# Mutating a nanobody against a Bacillales immunity protein

The target, an Immunity protein 30 domain-containing protein from Bacillales (possibly just one domain of it): MKLVEKLNSIFSMDDEVEKENAIEAIGDILEYGGLDTNEIIEGVNSLISYVVLEKNDTLKESILHTINNAIVYQNVAAEISLDVFIPYISSLKVEYLTYVISFLGFSGNHKYVPILETFLIHPSKEIQEAAKEALSEIKYRNSNIKE

The starting nanobody, 126 residues long: EVQLVESGGGLVQPGGSLRLSCAASGRTDSIRIMAWFRQAPGQEREFVAGIFLRPGTTLYADSVRGRFTNSRDNSKNTLYLQMNSLRAEDTAVYYCAAADWRGPFGISLASRYDYWGQGTLVTVSS

This is the structural model for those sequences.
Amino acid sequence: MKLVEKLNSIFSMDDEVEKENAIEAIGDILEYGGLDTNEIIEGVNSLISYVVLEKNDTLKESILHTINNAIVYQNVAAEISLDVFIPYISSLKVEYLTYVISFLGFSGNHKYVPILETFLIHPSKEIQEAAKEALSEIKYRNSNIKE
Amino acid sequence: EVQLVESGGGLVQPGGSLRLSCAASGRTDSIRIMAWFRQAPGQEREFVAGIFLRPGTTLYADSVRGRFTNSRDNSKNTLYLQMNSLRAEDTAVYYCAAADWRGPFGISLASRYDYWGQGTLVTVSS
Repeated sequence: MKLVEKLNSIFSMDDEVEKENAIEAIGDILEYGGLDTNEIIEGVNSLISYVVLEKNDTLKESILHTINNAIVYQNVAAEISLDVFIPYISSLKVEYLTYVISFLGFSGNHKYVPILETFLIHPSKEIQEAAKEALSEIKYRNSNIKE
Repeated sequence: EVQLVESGGGLVQPGGSLRLSCAASGRTDSIRIMAWFRQAPGQEREFVAGIFLRPGTTLYADSVRGRFTNSRDNSKNTLYLQMNSLRAEDTAVYYCAAADWRGPFGISLASRYDYWGQGTLVTVSS
């Protein structure tokens, strides 16, 4: 069963605890690998589409953590649909916002610089530092890649 | 239950190089991230470089990018920081840190780290 099909089944569950446990299990799979890269990209894009609409805070964090595992352990940040977050980014709680800021940084995509710069003056020190890290990562990747 | 021991600090002239080592021992199986932090006299502790150990993904503070390189020796369970083109502002006590951090991205935060070494002094002076 492909990752996208497995995720569709999980998000159709009624029981929030069962759904959360299943998402955490997907996170473990993405941590250890063994899936085809295109399957991972499609699955992560599905996770992004779900998480921006999710209202349950615990489940939202579990989904963001699962996306984070794919970015860290499978190195897919440049190839996933992070634009989906942009309309929602200003309304995210601090802990969720730090995930998204980091995702934008590891994508290496210069188009995210303007929105990340708005977070340099955010009331939360944690958000300010995350934005600095993300901006530094984008700047570095764009400077060195063209060489 | 994890112990971290830094070494390799010393006195070096501007433009010089130094390699720091952090030897990890104890129950290191669960450690997922390691990092170098530094603290200059009268300053707050700041992030220098960090690594997600299994994939080898490395982050650097903007002030050290292109000059400093993390690497590791899996056979010796040791993290290295190669510091090139050293400047006077690199003078600090350098700390190794480690954690089983499973939360959000952004390993630049000192609060992510459960285990800390005692530090090794780097002095960059003519």

The site is almost entirely helical. It is rich in glutamates, including E24, E31, E61, E126, E133 and E137, mixed with uncharged residues such as V72, Y73, T98, F106 and A130. Numbering runs sequentially along each chain, not by an antibody scheme.

Every structure and binding effect here comes from a computer prediction, and none is measured. Each variant is made from, and compared with, the best design so far, called the working design. At first that is the starting nanobody, which the model cannot place confidently on the target.

## L59Q and I107R

Q: What happens when CDR2's L59 and CDR3's I107 become polar?

A: Computed binding goes down. Neither version docks convincingly, so there are no reliable contacts to explain the drop. Both mutations are discarded.

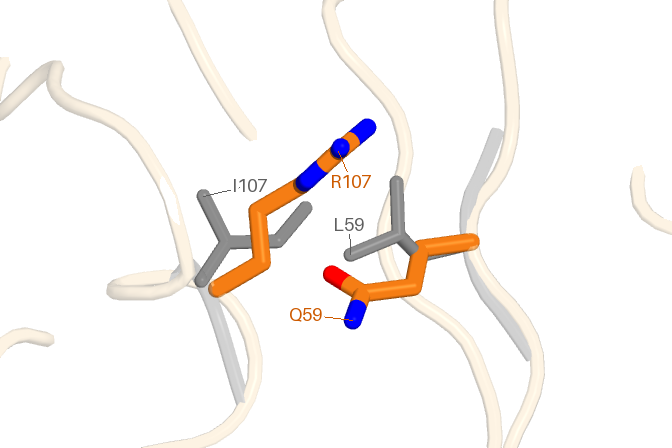
L59Q and I107R with the old binder laid onto the new pose, old side chains gray and new ones orange; target residues, blue in these close-ups, are too distant to appear. Each close-up shows one of several predicted models, with close polar atoms joined by dashes; a bond that most other predictions lack is treated as absent in the text.

## P55G and R112N

Q: How do a flexible glycine in CDR2 and a neutral asparagine in CDR3 fare together?

A: The pair is predicted to weaken binding. The nanobody's placement stays uncertain, leaving the cause unclear, and the starting sequence stands.

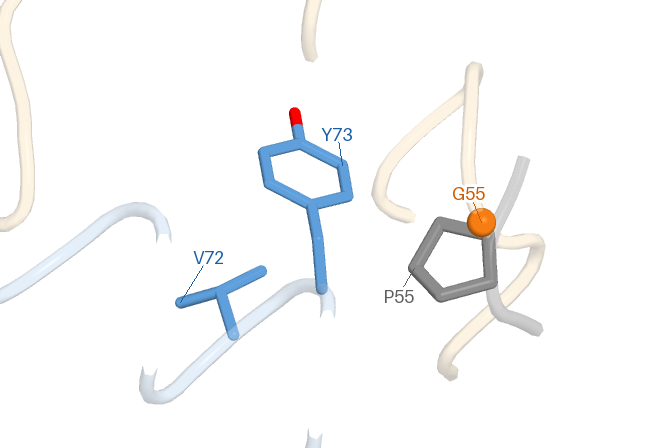
P55G with target V72 and Y73.

## L59R

Q: What does a positive charge at CDR2 position 59 do to the starting design?

A: It brings a predicted loss and is not kept. Arginine might seem suited to an acidic site, but no dependable pose emerges to show what it does.

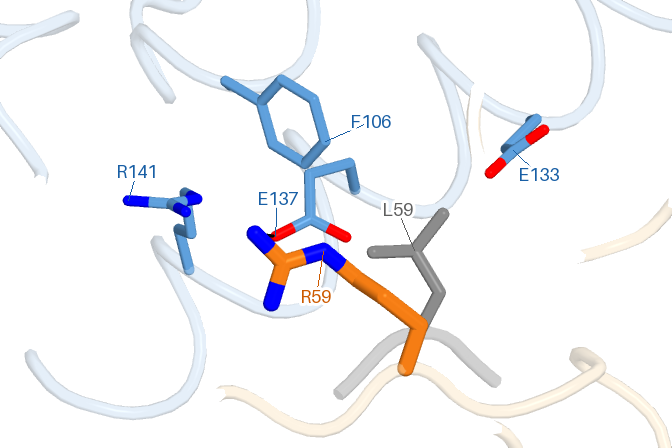
L59R with target F106, E133, E137 and R141.

## G106I

Q: What if CDR3's glycine 106 acquires a branched, hydrophobic side chain?

A: The predicted gain is large, and the model now places the nanobody with confidence. Its I106 rests against target T98, E126 and A130. Glycine has no side chain to offer this patch, so isoleucine plausibly supplies an anchor, and may also stiffen the loop. This variant becomes the working design.

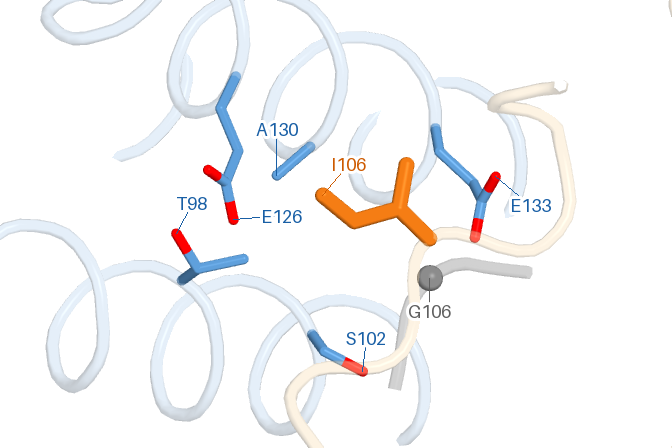
G106I with target T98, S102, E126, A130 and E133.

## I106F and S108D

Q: How does CDR3 respond to an aromatic ring at 106 and an acid at 108?

A: Computed binding falls sharply, and the pose becomes unreliable again. The pair removes both the isoleucine packing and the binder's S108, which hydrogen-bonds to target E133 through side chain and backbone. Phenylalanine may be too bulky, or aspartate may repel E133; the effects cannot be separated. The working design stays.

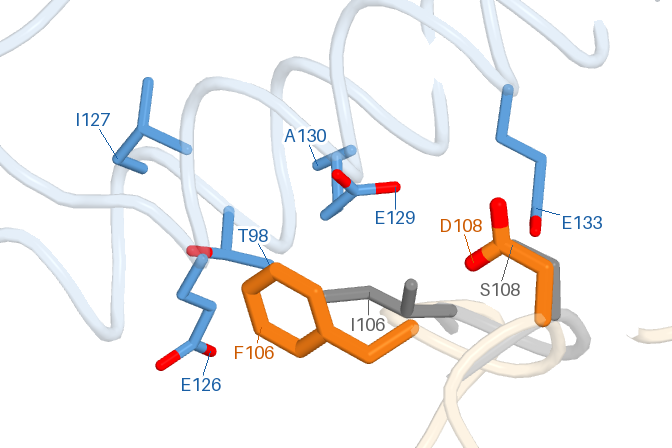
I106F and S108D laid onto the earlier pose, with target T98, E126, A130 and E133.

## F105H and I107H

Q: What about histidines at CDR3 positions 105 and 107?

A: This variant is predicted to bind far more weakly and is dropped. The local contacts don't explain it. Binder H105 still packs on target F106 and adds a backbone hydrogen bond to target S102, while binder H107 keeps isoleucine's contacts with target E133 and adds a hydrogen bond. Elsewhere, though, the binder's framework R65 loses its salt bridge to target E137.

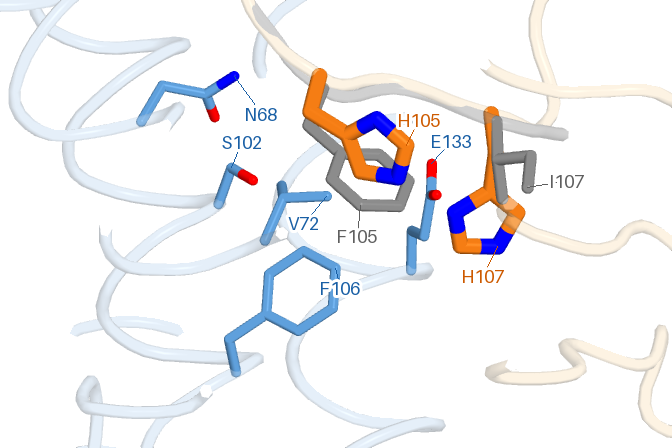
F105H and I107H with target V72, S102, F106 and E133.

## R32Y

Q: What follows from swapping CDR1's arginine for tyrosine?

A: A predicted loss, so R32 stays. The binder's R32 forms a salt bridge with target E31, whereas tyrosine only grazes target Y73. Binder R102 also shifts, leaving target E24 and E61 for E31 and a backbone hydrogen bond to H65. The arginine at 32 may therefore help keep CDR3 in position by occupying E31.

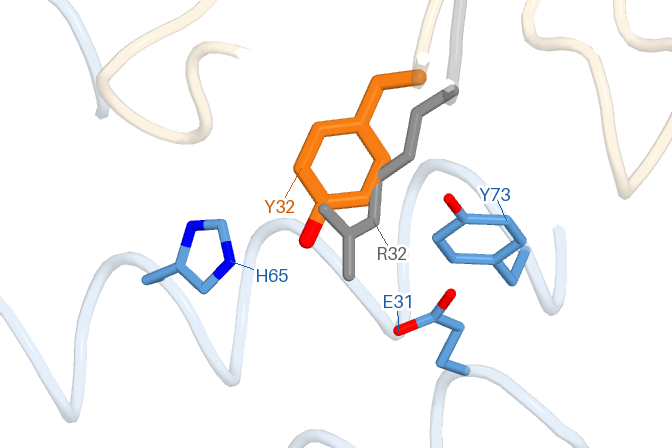
R32Y with target E31, H65 and Y73.

## R102Y and G103T

Q: How do tyrosine and threonine perform at CDR3 positions 102 and 103?

A: They are predicted to weaken binding, and neither is kept. Binder R102 bridges to target E24 and E61 and lies against H65, but tyrosine finds no stable partner. Like the glycine it replaces, threonine makes only glancing contact, now just with target Y99. Binder R65 also lets go of target E137. The lost charge pairing is a likely contributor.

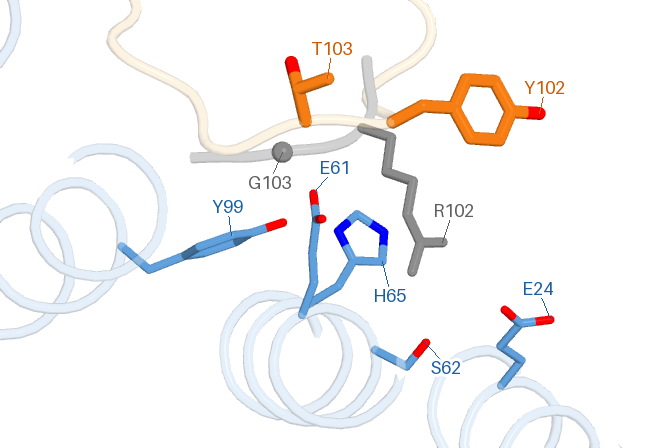
R102Y and G103T with target E24, E61, H65 and Y99.

## L59P

Q: What does proline do at CDR2 position 59?

A: Computed binding drops steeply, ruling it out. Leucine only brushes target E133 and E137, and proline brushes E137, so little direct contact is lost. Binder R102 gains a backbone hydrogen bond to target H65, but binder R65 loses its bridge to target E137. Proline's constrained backbone may distort the stretch leading to R65.

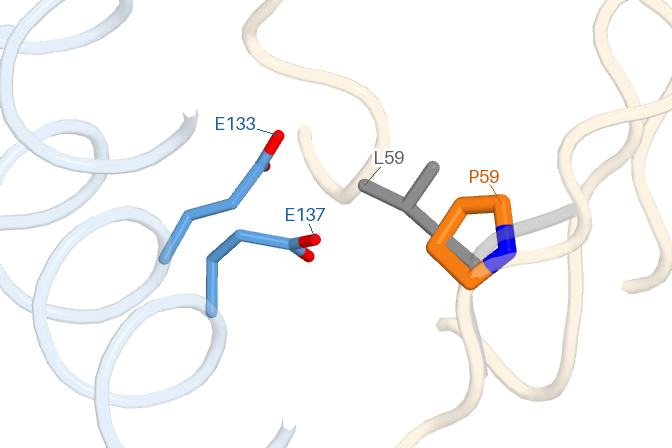
L59P with target E133 and E137.

## P55E and R102L

Q: What results from an acid in CDR2 and a leucine in CDR3?

A: A large predicted loss, with no trustworthy pose left. The binder gives up P55, which sits on target Y73, and R102, with its salt bridges to target E24 and E61. Together the mutations make it more negative against an acidic surface, a plausible cause. Both are discarded.

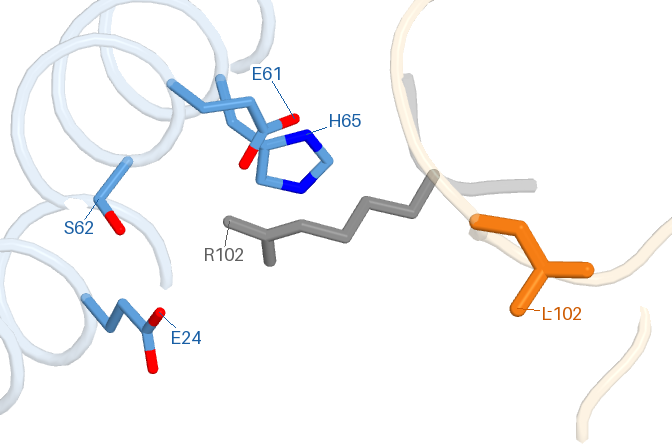
R102L with target E24, E61, S62 and H65.

## F52V and I107M

Q: What if CDR2's F52 shrinks to valine while CDR3's I107 becomes methionine?

A: Computed binding goes up, although the contacts offer little explanation. Binder F52 packs on target V72 and F106, while valine only skims V72 and Y73. Methionine keeps the backbone hydrogen bond to target E133 without isoleucine's packing, and binder R102 gains a backbone hydrogen bond to target H65. The loops may settle more comfortably, but neither mutation can be credited alone. Both enter the working design.

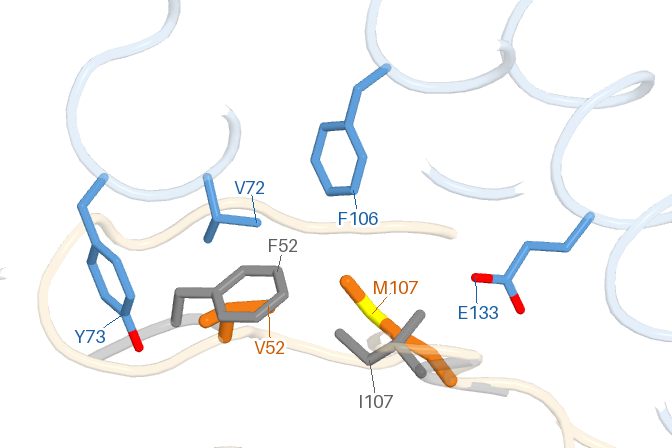
F52V and I107M with target V72, Y73, F106 and E133.

## R102K

Q: How does lysine, also positive, compare with arginine at CDR3 position 102?

A: The lysine variant is predicted to bind more weakly and is set aside. It loses the salt bridges to target E24 and E61, and the backbone hydrogen bond and packing at H65 dwindle to a light touch. Charge alone seems insufficient: arginine's longer reach and broad, flat tip probably let it span the glutamates.

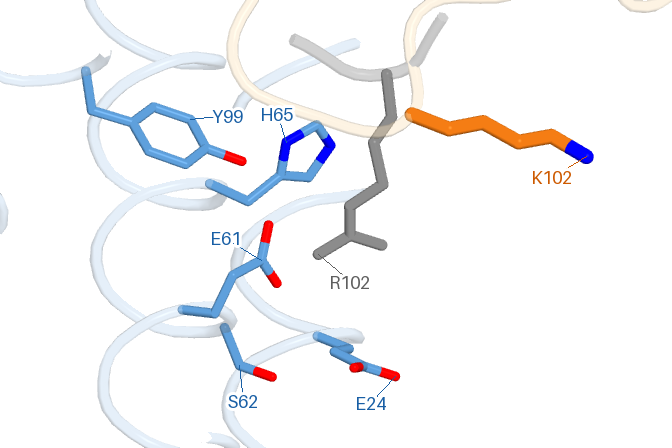
R102K with target E24, E61 and H65.

## R102M

Q: And a long, uncharged methionine at the same position?

A: Methionine gives a predicted loss, so arginine remains. It cannot form salt bridges and only brushes target H65 and N68. Its CDR3 neighbors pick up contacts: W101 packs on target H65, and the backbones of G103 and F105 hydrogen-bond to target N68 and S102. These apparently fail to compensate.

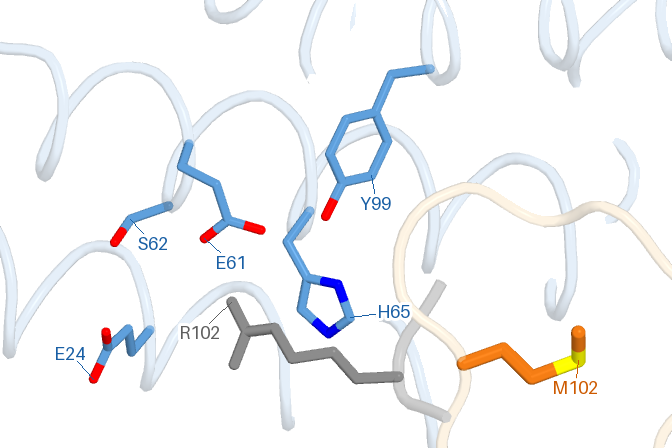
R102M with target E24, E61, H65 and Y99.

## R102Y

Q: What does tyrosine do at CDR3 position 102 on its own?

A: Computed binding goes down, and the working design is unchanged. Tyrosine packs on target H65 and hydrogen-bonds to E24, but a neutral hydroxyl is probably a poor substitute for arginine's charge pairing with E24 and E61. Binder F105 gains a backbone hydrogen bond to target S102, while binder R54 slips off target Y73.

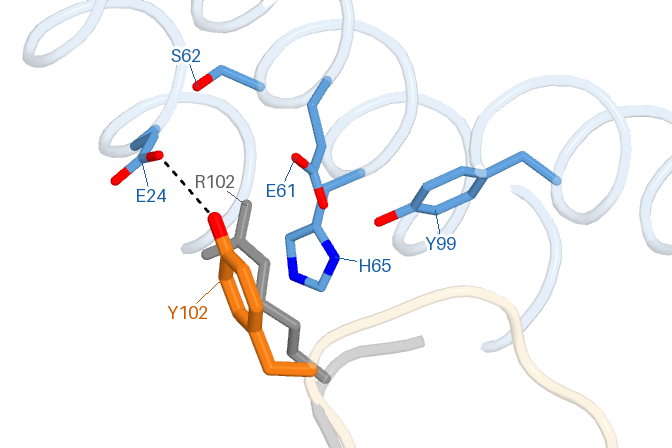
R102Y with target E24, E61 and H65.

## L59R

Q: What does arginine at CDR2 position 59 do alongside V52, I106 and M107?

A: This time it is predicted to strengthen binding, and it joins the working design. Leucine by now packs on target E133 and E137. Arginine keeps that packing, forms salt bridges with both and reaches target F106. Binder F105 gains a backbone hydrogen bond to target S102, while binder R102 loses its own to target H65 and binder R54 leaves target Y73.

The same mutation is a predicted loss in the starting design. It probably helps only once the rest of the interface holds it next to the glutamates.

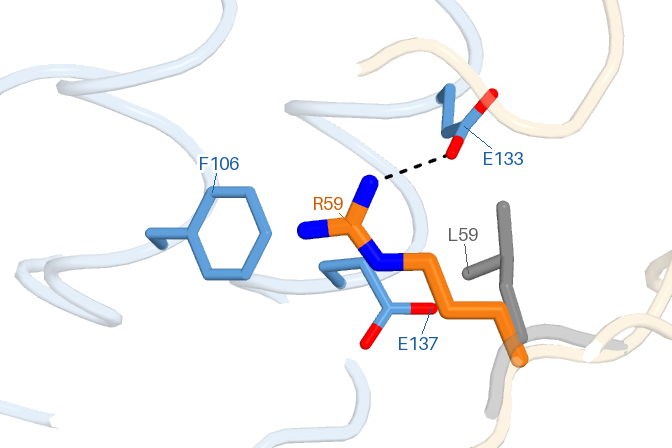
L59R with target F106, E133 and E137.

## R54N and R59N

Q: What happens when these CDR2 arginines both become asparagine?

A: Predicted binding falls a long way, and the arginines stay. Binder R54 loses its salt bridge to target E31 and its packing on target Y32, while position 59 loses its bridges to target E133 and E137. The short, neutral asparagines barely reach the surface, a likely cause. The links from binder R65 to target E137 and from binder F105 to target S102 also go, though F105 gains packing on target Y73.

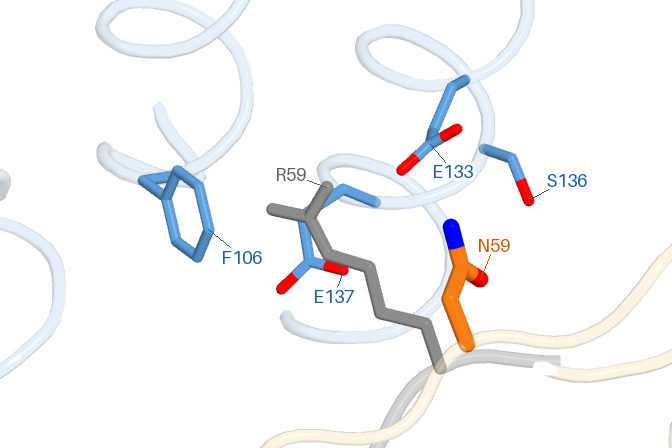
R59N with target F106, E133, S136 and E137.

## P55G

Q: What does glycine alone do at CDR2 position 55?

A: Computed binding is essentially unchanged, so the working design keeps proline. Glycine gives up the packing on target Y73, but binder R54 moves onto that ring, releasing target E31. The rearrangement appears to be a roughly even trade.

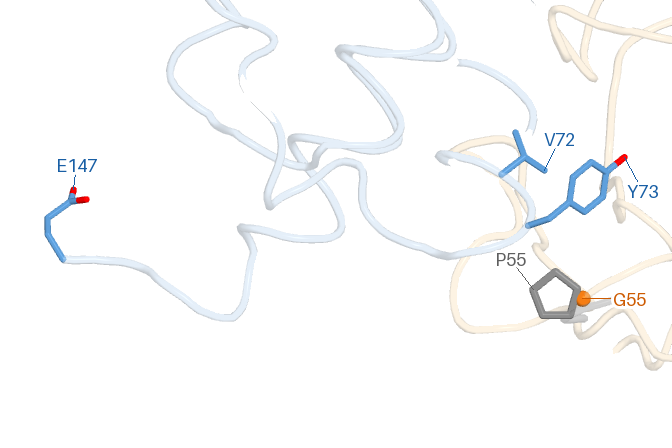
P55G with target V72, Y73 and E147.

## P55L and T58R

Q: How do leucine at 55 and arginine at 58 work out in CDR2?

A: Predicted binding holds about level, and neither is adopted. Leucine packs on target Y73 as proline does, and position 58 has no lasting target contact either way. Binder R59 trades target F106 for Y140 and nears the like-charged R141, while binder I106 gains packing on target E133. Binder V52 and R54 lose their contacts with target V72 and E31, respectively. These shifts seem to cancel.

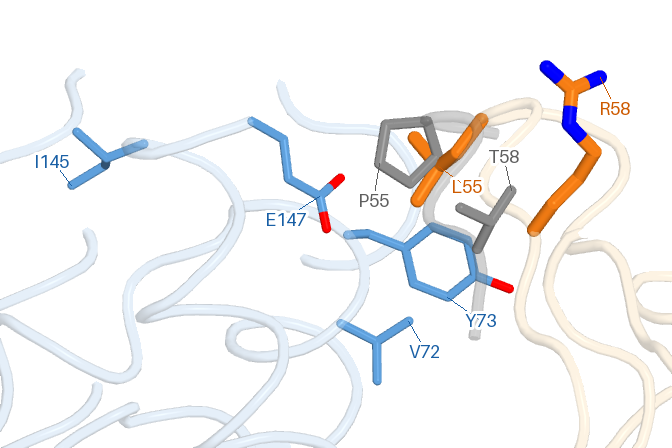
P55L and T58R with target V72, Y73, I145 and E147.

## The final design

The best design carries F52V, L59R, G106I and I107M: EVQLVESGGGLVQPGGSLRLSCAASGRTDSIRIMAWFRQAPGQEREFVAGIVLRPGTTRYADSVRGRFTNSRDNSKNTLYLQMNSLRAEDTAVYYCAAADWRGPFIMSLASRYDYWGQGTLVTVSS

It has a confidently modelled interface and is predicted to bind far more tightly than the starting nanobody.

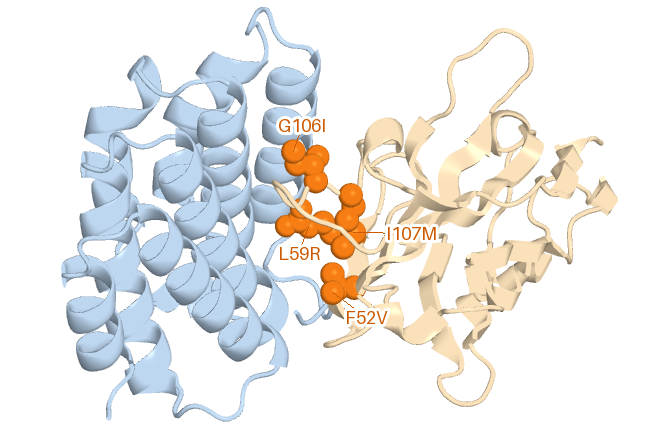
The whole final complex, with the target pale blue, the binder pale orange and the side chains that differ from the start as orange spheres.

## What this target wants

The predictions favor a hydrophobic center in CDR3. Isoleucine at binder position 106, against target T98 and A130, gives the clearest single gain in predicted binding. Beside it, binder F105 packs on target V72 and F106, while binder S108 and the backbone of M107 hydrogen-bond to target E133. The binder's V52 is favored together with M107.

Around that center, the predictions favor arginines that reach the target's glutamates: R32 for E31, R102 for E24 and E61, and, once the pose is established, R59 for E133 and E137. Framework R65 also pairs with target E137, and every variant seen to lose that bridge is predicted to bind more weakly. Binder position 55 is more forgiving, and the bridge from binder R54 to target E31 appears dispensable.

The predictions argue against proline at 59, tyrosine at 32, and lysine, methionine or tyrosine at 102. They also disfavor histidines at 105 and 107 together, asparagines at 54 and 59 together, and both pairs that add an acid, I106F with S108D and P55E with R102L.